The surface covered by the binder lay on a rhodanese domain-containing protein from Pezizomycotina, possibly a single domain of a longer chain. It was formed by several helices and loops, with acidic and basic side chains interspersed among glycines and a few hydrophobic residues. The binder was a nanobody (VHH) of 122 residues. All structures and outcomes described here were computed, and none rests on a binding measurement.

Target sequence: MATEAATPAPAQETPWHEAFPAPKTKAAGISRSEVLGWLKDAPKKTAAVDFVLVDLRKADHEGGTISTSINLPAQSLYPSIATLYAIFKQAGVKKVIWYCGSSLGRGTRASGWFADYILEKEGEGAAGIQSLVLEGGIKGWVRAGEEYVSQVVGYEASAWKSTESA

Starting nanobody sequence: QVQLVESGGGLVQAGGSLRLSCAASGRTSRIYVMGWFRQAPGKERDIVAAIDYSGRYKYYADSVKGRFTISRDNAKNTVYLQMNSLKPEDTAVYYCNAEYDSYENDGEYESWGQGTQVTVSS

Computed backbone of the complex, before any changes:
Amino acid sequence: MATEAATPAPAQETPWHEAFPAPKTKAAGISRSEVLGWLKDAPKKTAAVDFVLVDLRKADHEGGTISTSINLPAQSLYPSIATLYAIFKQAGVKKVIWYCGSSLGRGTRASGWFADYILEKEGEGAAGIQSLVLEGGIKGWVRAGEEYVSQVVGYEASAWKSTESA
Amino acid sequence: QVQLVESGGGLVQAGGSLRLSCAASGRTSRIYVMGWFRQAPGKERDIVAAIDYSGRYKYYADSVKGRFTISRDNAKNTVYLQMNSLKPEDTAVYYCNAEYDSYENDGEYESWGQGTQVTVSS
């Protein structure tokens, strides 16, 4: 007879994102150097008007956030996708850039969800909102040098030092 | 809680190859990203590569693109880093990292391995 581990996996082992559909679209990546260029090109390229940065972190939202970001935790994002689209479209936003720690978990999921909604509402075609994922996330950003760190609001170096254990 | 054990480091001549492995154990069902970081003496720990749980999304640092390949075997909860065309600049301790969700604390966590040394001689 098979036996489970002595400390069995709790009924709460299901990943948070399994409550929601997997995204069908793989959103394009955008490099940190390109985003840095946009942040330094104000006022000609204005955050919250031309592009929006979305920081998807929740409990790990510490050590600062990339300048101009809004924080919308990925765990509660899916029900809000339609509303966010409506807000951003009304505001004239052209690019929405999603990130988290590495941008591979929450970042790819959120950007995919938003891209799926864009496709549903606008179809394949030109001039709509583009959903993008920031390659390397904020972990990559804060380790890319002084000019990147200078764009982190509330930067706390201690939060980015090696975390040797969970 | 998730435990990570790295293996596969060692000494190799420039131009050579190594394959790193990182096996995850414990409560692995909530892992959504695994990856590799490296730390050279006197430097901060830098991201090298990462892969999501589905394998659809991968990230590589610019310094390793085209030379390193990350992959995973979900049945074994193991991630691999194939490192080709190694350079002395790749010399570092390589750390495995896992990002996971803890439902109990409604937060997100990460775990690190103990590290494995990679030394590339010229």

Residues are numbered sequentially along each chain, not by an antibody scheme. Each design was made from the best design so far and compared with it. At first this was the starting nanobody, which could not be placed on the target with confidence.

The first design changed R to H at position 30, in CDR1, and the modelled interface deteriorated. Histidine is shorter than arginine and mostly uncharged, but neither version had a reliable pose, so no contact could explain the difference.

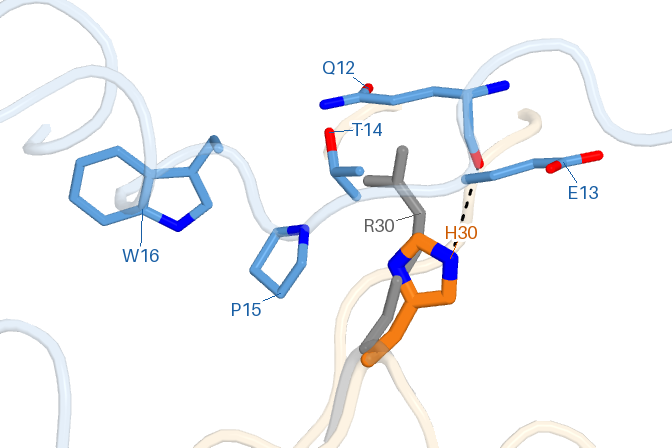
R to H at position 30 is shown near target E13, T14, P15 and W16, with the old side chain gray, the new one orange and target residues blue. Only one of the repeated predictions is pictured each time, with dashes for its possible hydrogen bonds; a bond that most other predictions lack is treated as absent in the text.

With Y to E at position 103, in CDR3, the nanobody was expected to be a weaker binder. An aromatic ring gave way to a negative charge, and the placement remained too uncertain to interpret.

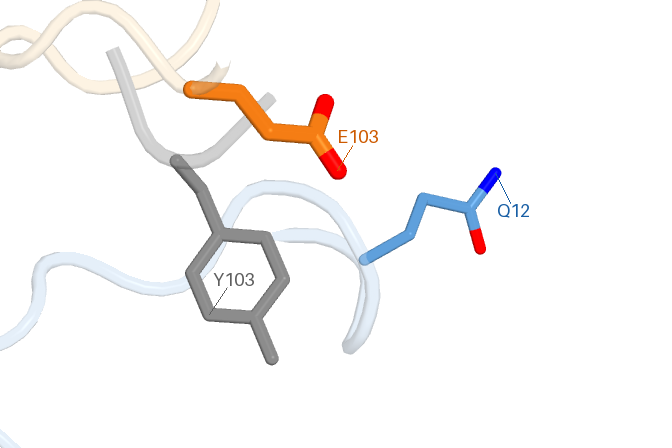
Y to E at position 103 is shown with target Q12.

Changing E to G at position 99, also in CDR3, made the modelled interface deteriorate. Glycine removes the acidic side chain and loosens the backbone, although without a dependable pose neither effect could be tied to the result.

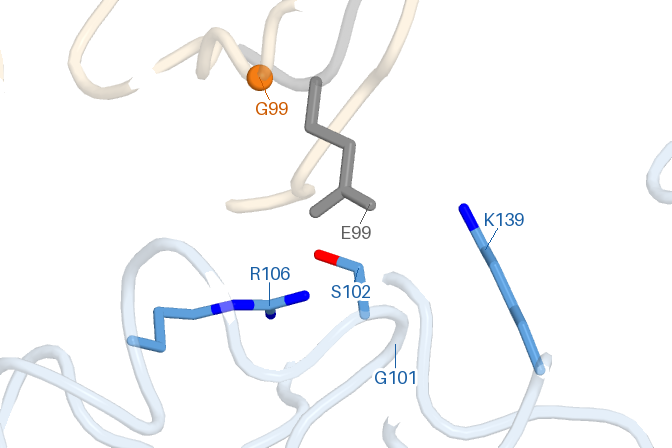
E to G at position 99 is shown with target G101, S102, R106 and K139.

In CDR2, D to Y at position 52 gave a design expected to be a weaker binder. Replacing a small acid with a large ring did not settle the nanobody on the target, and the cause of the decline was unclear.

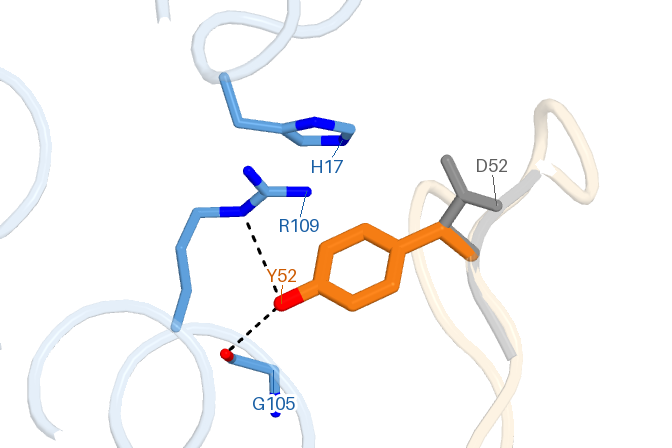
D to Y at position 52 is shown near target H17, G105 and R109, with the old binder superposed on the new pose.

The next design combined D to Y at position 106 with E to W at position 110, and the modelled interface deteriorated. Both mutations exchanged a CDR3 acid for an aromatic residue. Their effects could not be separated or traced to contacts, and the starting sequence remained the best design so far.

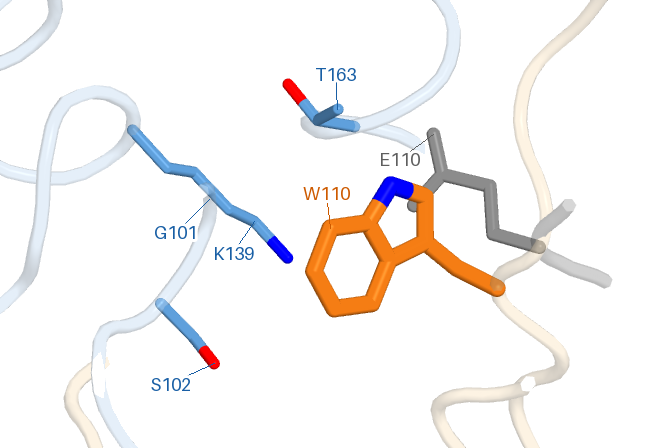
E to W at position 110 is shown with target G101, S102, K139 and T163.

With E to Y at position 108, in CDR3, the modelled interface improved greatly. The nanobody now had a credible pose, in which its Y108 lay against target D60 and R106. Glutamate may have been repelled by target D60, whereas an uncharged ring could rest against both that acid and the neighbouring arginine. The mutation was carried forward.

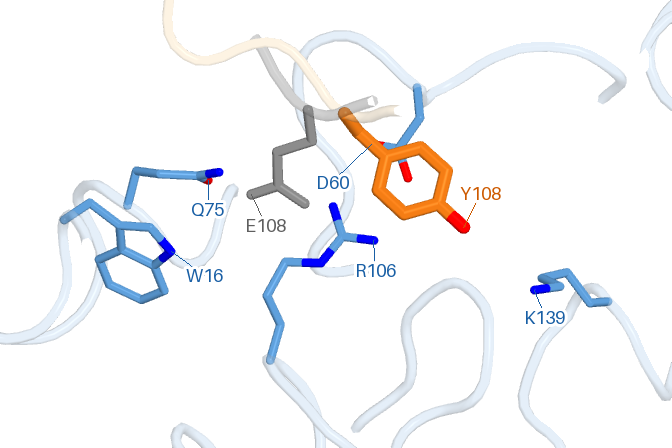
E to Y at position 108 is shown with target W16, D60, Q75, R106 and K139.

The same exchange four residues earlier, E to Y at position 104, left the modelled interface essentially unchanged. Neither side chain touched the target consistently, which probably explained why the substitution mattered so little. It was not retained.

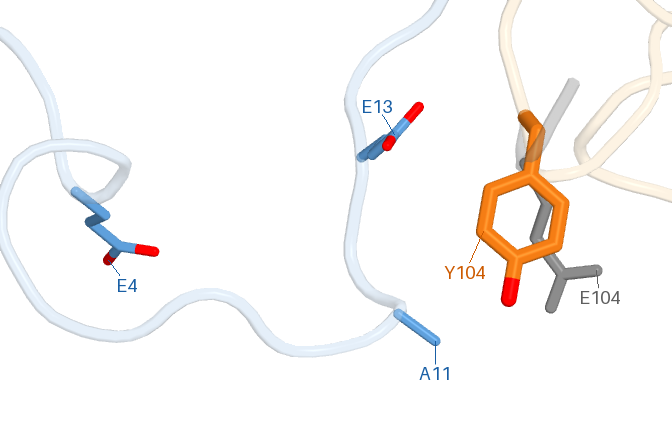
E to Y at position 104 is shown with target E4, A11 and E13.

When E to Y at position 104 was paired with N to Y at position 105, the design was expected to be a much weaker binder. It could no longer be placed reliably, even though neither original residue had a persistent target contact. Since the mutation at 104 had been neutral alone, the loss pointed to binder Y105 or to the pairing. Asparagine often supports tight turns, so the shape of CDR3 may have suffered.

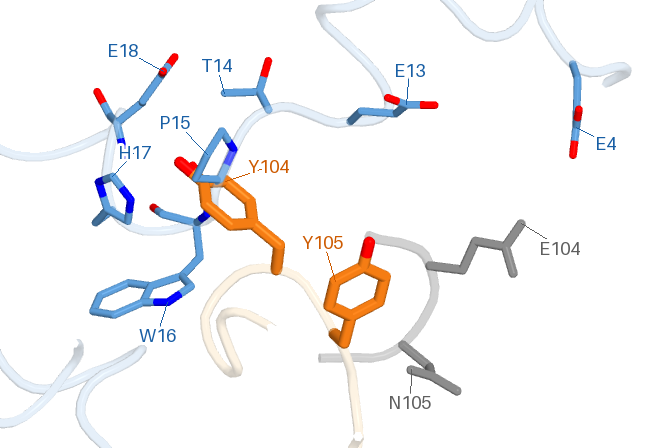
E to Y at position 104 and N to Y at position 105 are superposed on the earlier pose, near target E13, P15, W16 and H17.

A design with S to Y at position 29, in CDR1, and I to W at position 51, in CDR2, showed a large deterioration of the modelled interface. Binder S29 had made no lasting contact, and I51 had only grazed target L104, so lost contacts hardly accounted for the pose becoming uncertain. This isoleucine usually faces the nanobody core, where tryptophan might not fit, but the mutations were not tested separately.

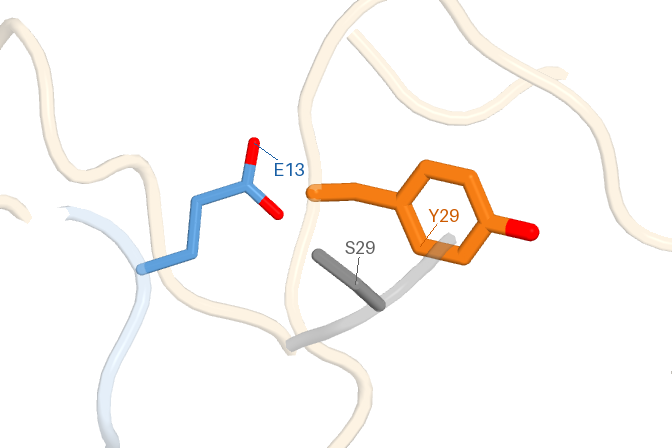
S to Y at position 29 is superposed on the earlier pose, near target E13.

Combining Y to R at position 32, in CDR1, with E to I at position 110, in CDR3, produced what was expected to be a much weaker binder. Binder Y32 had hydrogen-bonded to target W16 and rested against H17. Binder E110 had formed a salt bridge with target K139 and had both touched and hydrogen-bonded to T163. An isoleucine side chain can supply neither polar interaction, which offered a plausible reason for the loss of a defined pose, though the new arginine may also have contributed.

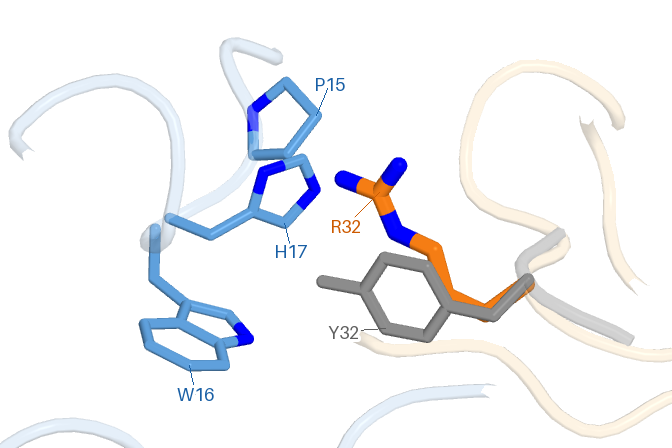
Y to R at position 32 is superposed on the earlier pose, beside target P15, W16 and H17.

Next came Y to E at position 32 together with R to E at position 56, in CDR2, and the modelled interface improved. Binder E32 lost the hydrogen bond to target W16 and only brushed H17, showing that the tyrosine's contacts were dispensable in this combination. Binder E56 gave up the arginine's hydrogen bond to the backbone of target K24 but kept its own backbone hydrogen bond to K26. Elsewhere, binder D52 came against target L104, binder E110 lost its close packing with target T163, and binder R30 moved near the like-charged target R109.

These contacts did not explain the gain well. Added negative charge may have suited a region containing target K24, K26 and R109, but neither mutation could be credited alone. Both were carried forward.

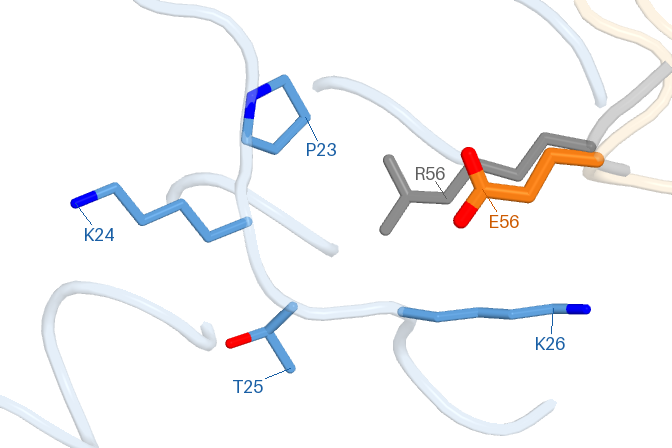
R to E at position 56 is shown with target P23, K24, T25 and K26.

After Y to F at position 57, in CDR2, and D to P at position 106, in CDR3, the modelled interface deteriorated sharply. No dependable pose remained. Binder Y57 had lain against target K26 and T108, while binder D106 had nestled against target K58 in a salt bridge. Phenylalanine keeps the ring, whereas proline removes the charge and constrains the backbone. The proline was therefore the likelier cause, although this was not isolated.

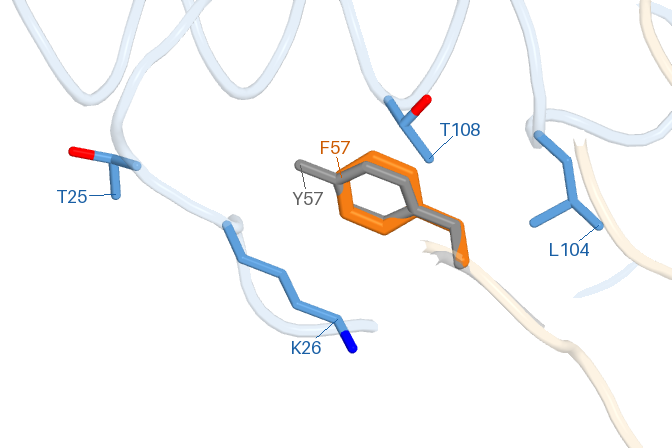
Y to F at position 57 is superposed on the earlier pose, among target T25, K26, L104 and T108.

With R to Y at position 30 alone, the design was expected to be a much weaker binder. Locally the change looked attractive: it removed the positive charge near target R109, and the tyrosine lay along target E13, T14 and P15, hydrogen-bonding to the E13 backbone. However, the whole nanobody shifted. Binder Y53 reached target R109, but framework residue F37 lost contact with target K139 and R143, and binder N97 lost its hydrogen bond to K139. The new CDR1 contacts apparently did not compensate for those losses.

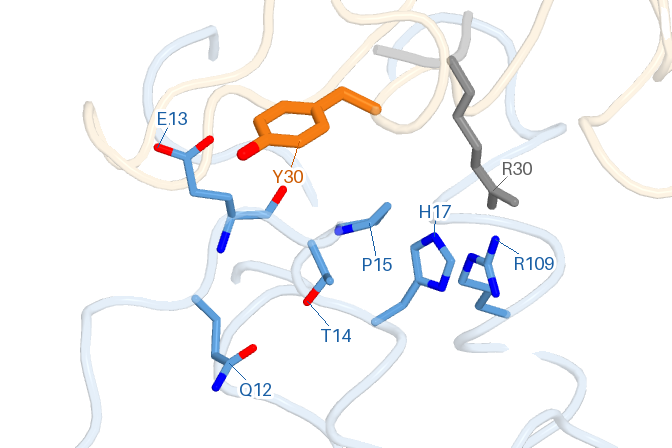
R to Y at position 30 is shown with target E13, T14, P15, H17 and R109.

The modelled interface improved when G to R at position 107 was combined with Y to V at position 108. Binder G107 had made only slight contact with target A59. The arginine extended along target A59 and D60, hydrogen-bonded to the A59 backbone and formed a salt bridge with E62, a good chemical match for this acidic loop. Binder V108 kept the contact with target R106 while giving up D60, so an aromatic ring was not essential there.

Binder D106 also gained a backbone-to-backbone hydrogen bond with target A59 and a contact with Q75. Binder E99 settled against target S102, while binder D52 left target L104. The smaller valine may have made room for the arginine, but their contributions were not separated. This became the best design so far.

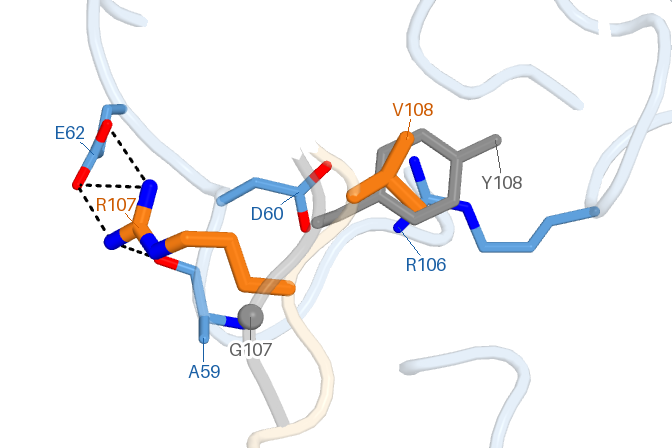
G to R at position 107 and Y to V at position 108 are shown with target A59, D60, E62 and R106.

Changing the same pair again, R to W at position 107 and V to D at position 108, caused a large deterioration of the modelled interface. Neither new residue stayed in contact with the target. Tryptophan could not replace the salt bridge to target E62, and aspartate returned an acid to position 108, where the starting glutamate had also fared poorly. The pose shifted, bringing binder E32 into a hydrogen bond with target H17 and a salt bridge with R109, and binder D52 against target L104. At the same time, the framework lost the salt bridges from its E44 to target K161 and from its D46 to target R32, along with the contact between its R45 and target E164.

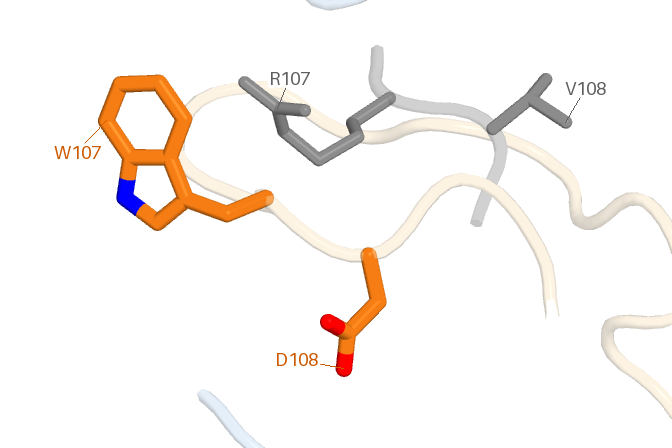
R to W at position 107 and V to D at position 108 are shown with the old binder superposed on the new pose and no target residue close enough to be drawn.

A design with A to R at position 50 and Y to K at position 59, both in CDR2, was expected to be a much weaker binder. Binder A50 had been in light contact with target L104, and Y59 had lain over target E135 and G136. With the new residues, the placement became uncertain. Arginine may have been too large and polar beside the leucine, or lysine may have been a poor substitute for a flat ring despite the nearby acid.

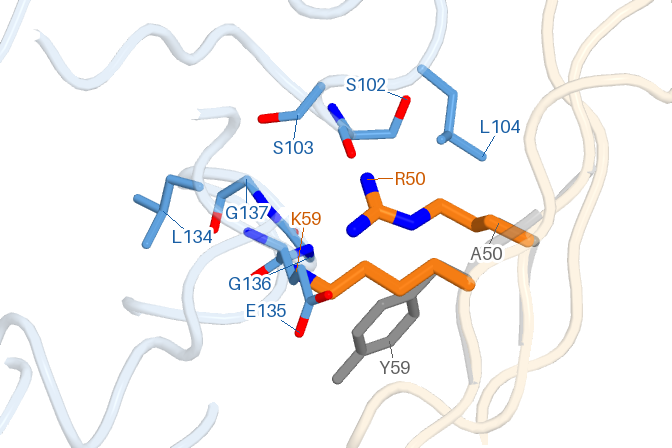
A to R at position 50 and Y to K at position 59 are superposed on the earlier pose, near target S102, L104, E135 and G136.

The best design overall differed from the start by Y to E at position 32, R to E at position 56, G to R at position 107 and E to V at position 108, the last by way of tyrosine. It had a confidently predicted interface and was expected to be a much stronger binder than the starting nanobody.

Final sequence: QVQLVESGGGLVQAGGSLRLSCAASGRTSRIEVMGWFRQAPGKERDIVAAIDYSGEYKYYADSVKGRFTISRDNAKNTVYLQMNSLKPEDTAVYYCNAEYDSYENDRVYESWGQGTQVTVSS

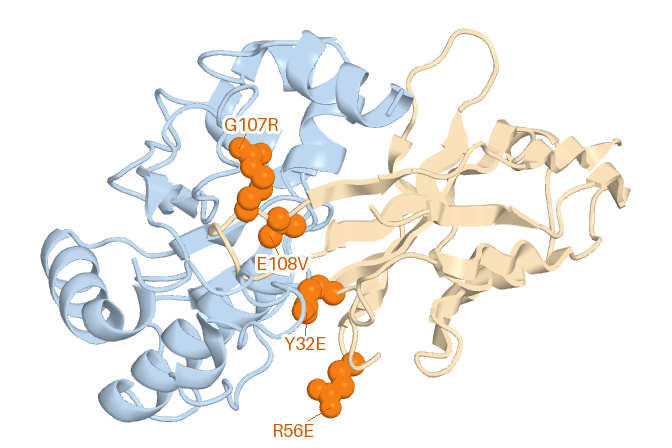
The final complex is shown with the target pale blue, the binder pale orange and the side chains that differ from the start as orange spheres.

Taken together, the predictions favored a CDR3 that matched the target's charges residue by residue. This meant an acid at binder position 106 for target K58, arginine at 107 for the loop bearing target D60 and E62, and an uncharged tyrosine or valine at 108 against target R106. Acids at binder positions 99 and 110 and asparagine at 97 converged on target K139. Aromatic residues covered the flanks, with binder Y103 along target E13 to W16, Y57 against target K26 and T108, and Y59 over target E135 and G136. Binder V33 met target L104, and glutamates at binder positions 32 and 56 were favored as a pair.

The framework also carried much of the predicted interface, although it was never mutated. Its F37 lay against target K139 and R143, its W112 against target R143, T163 and E164, and its E44, R45 and D46 formed salt bridges with target K161, E164 and R32, respectively. The predictions argued against an acid at binder position 108 and, less directly, against removing the acids at 99, 106 and 110 or adding bulk at 50, 51 and 105. They also disfavored new loop contacts that came at the cost of the framework's hold on the target.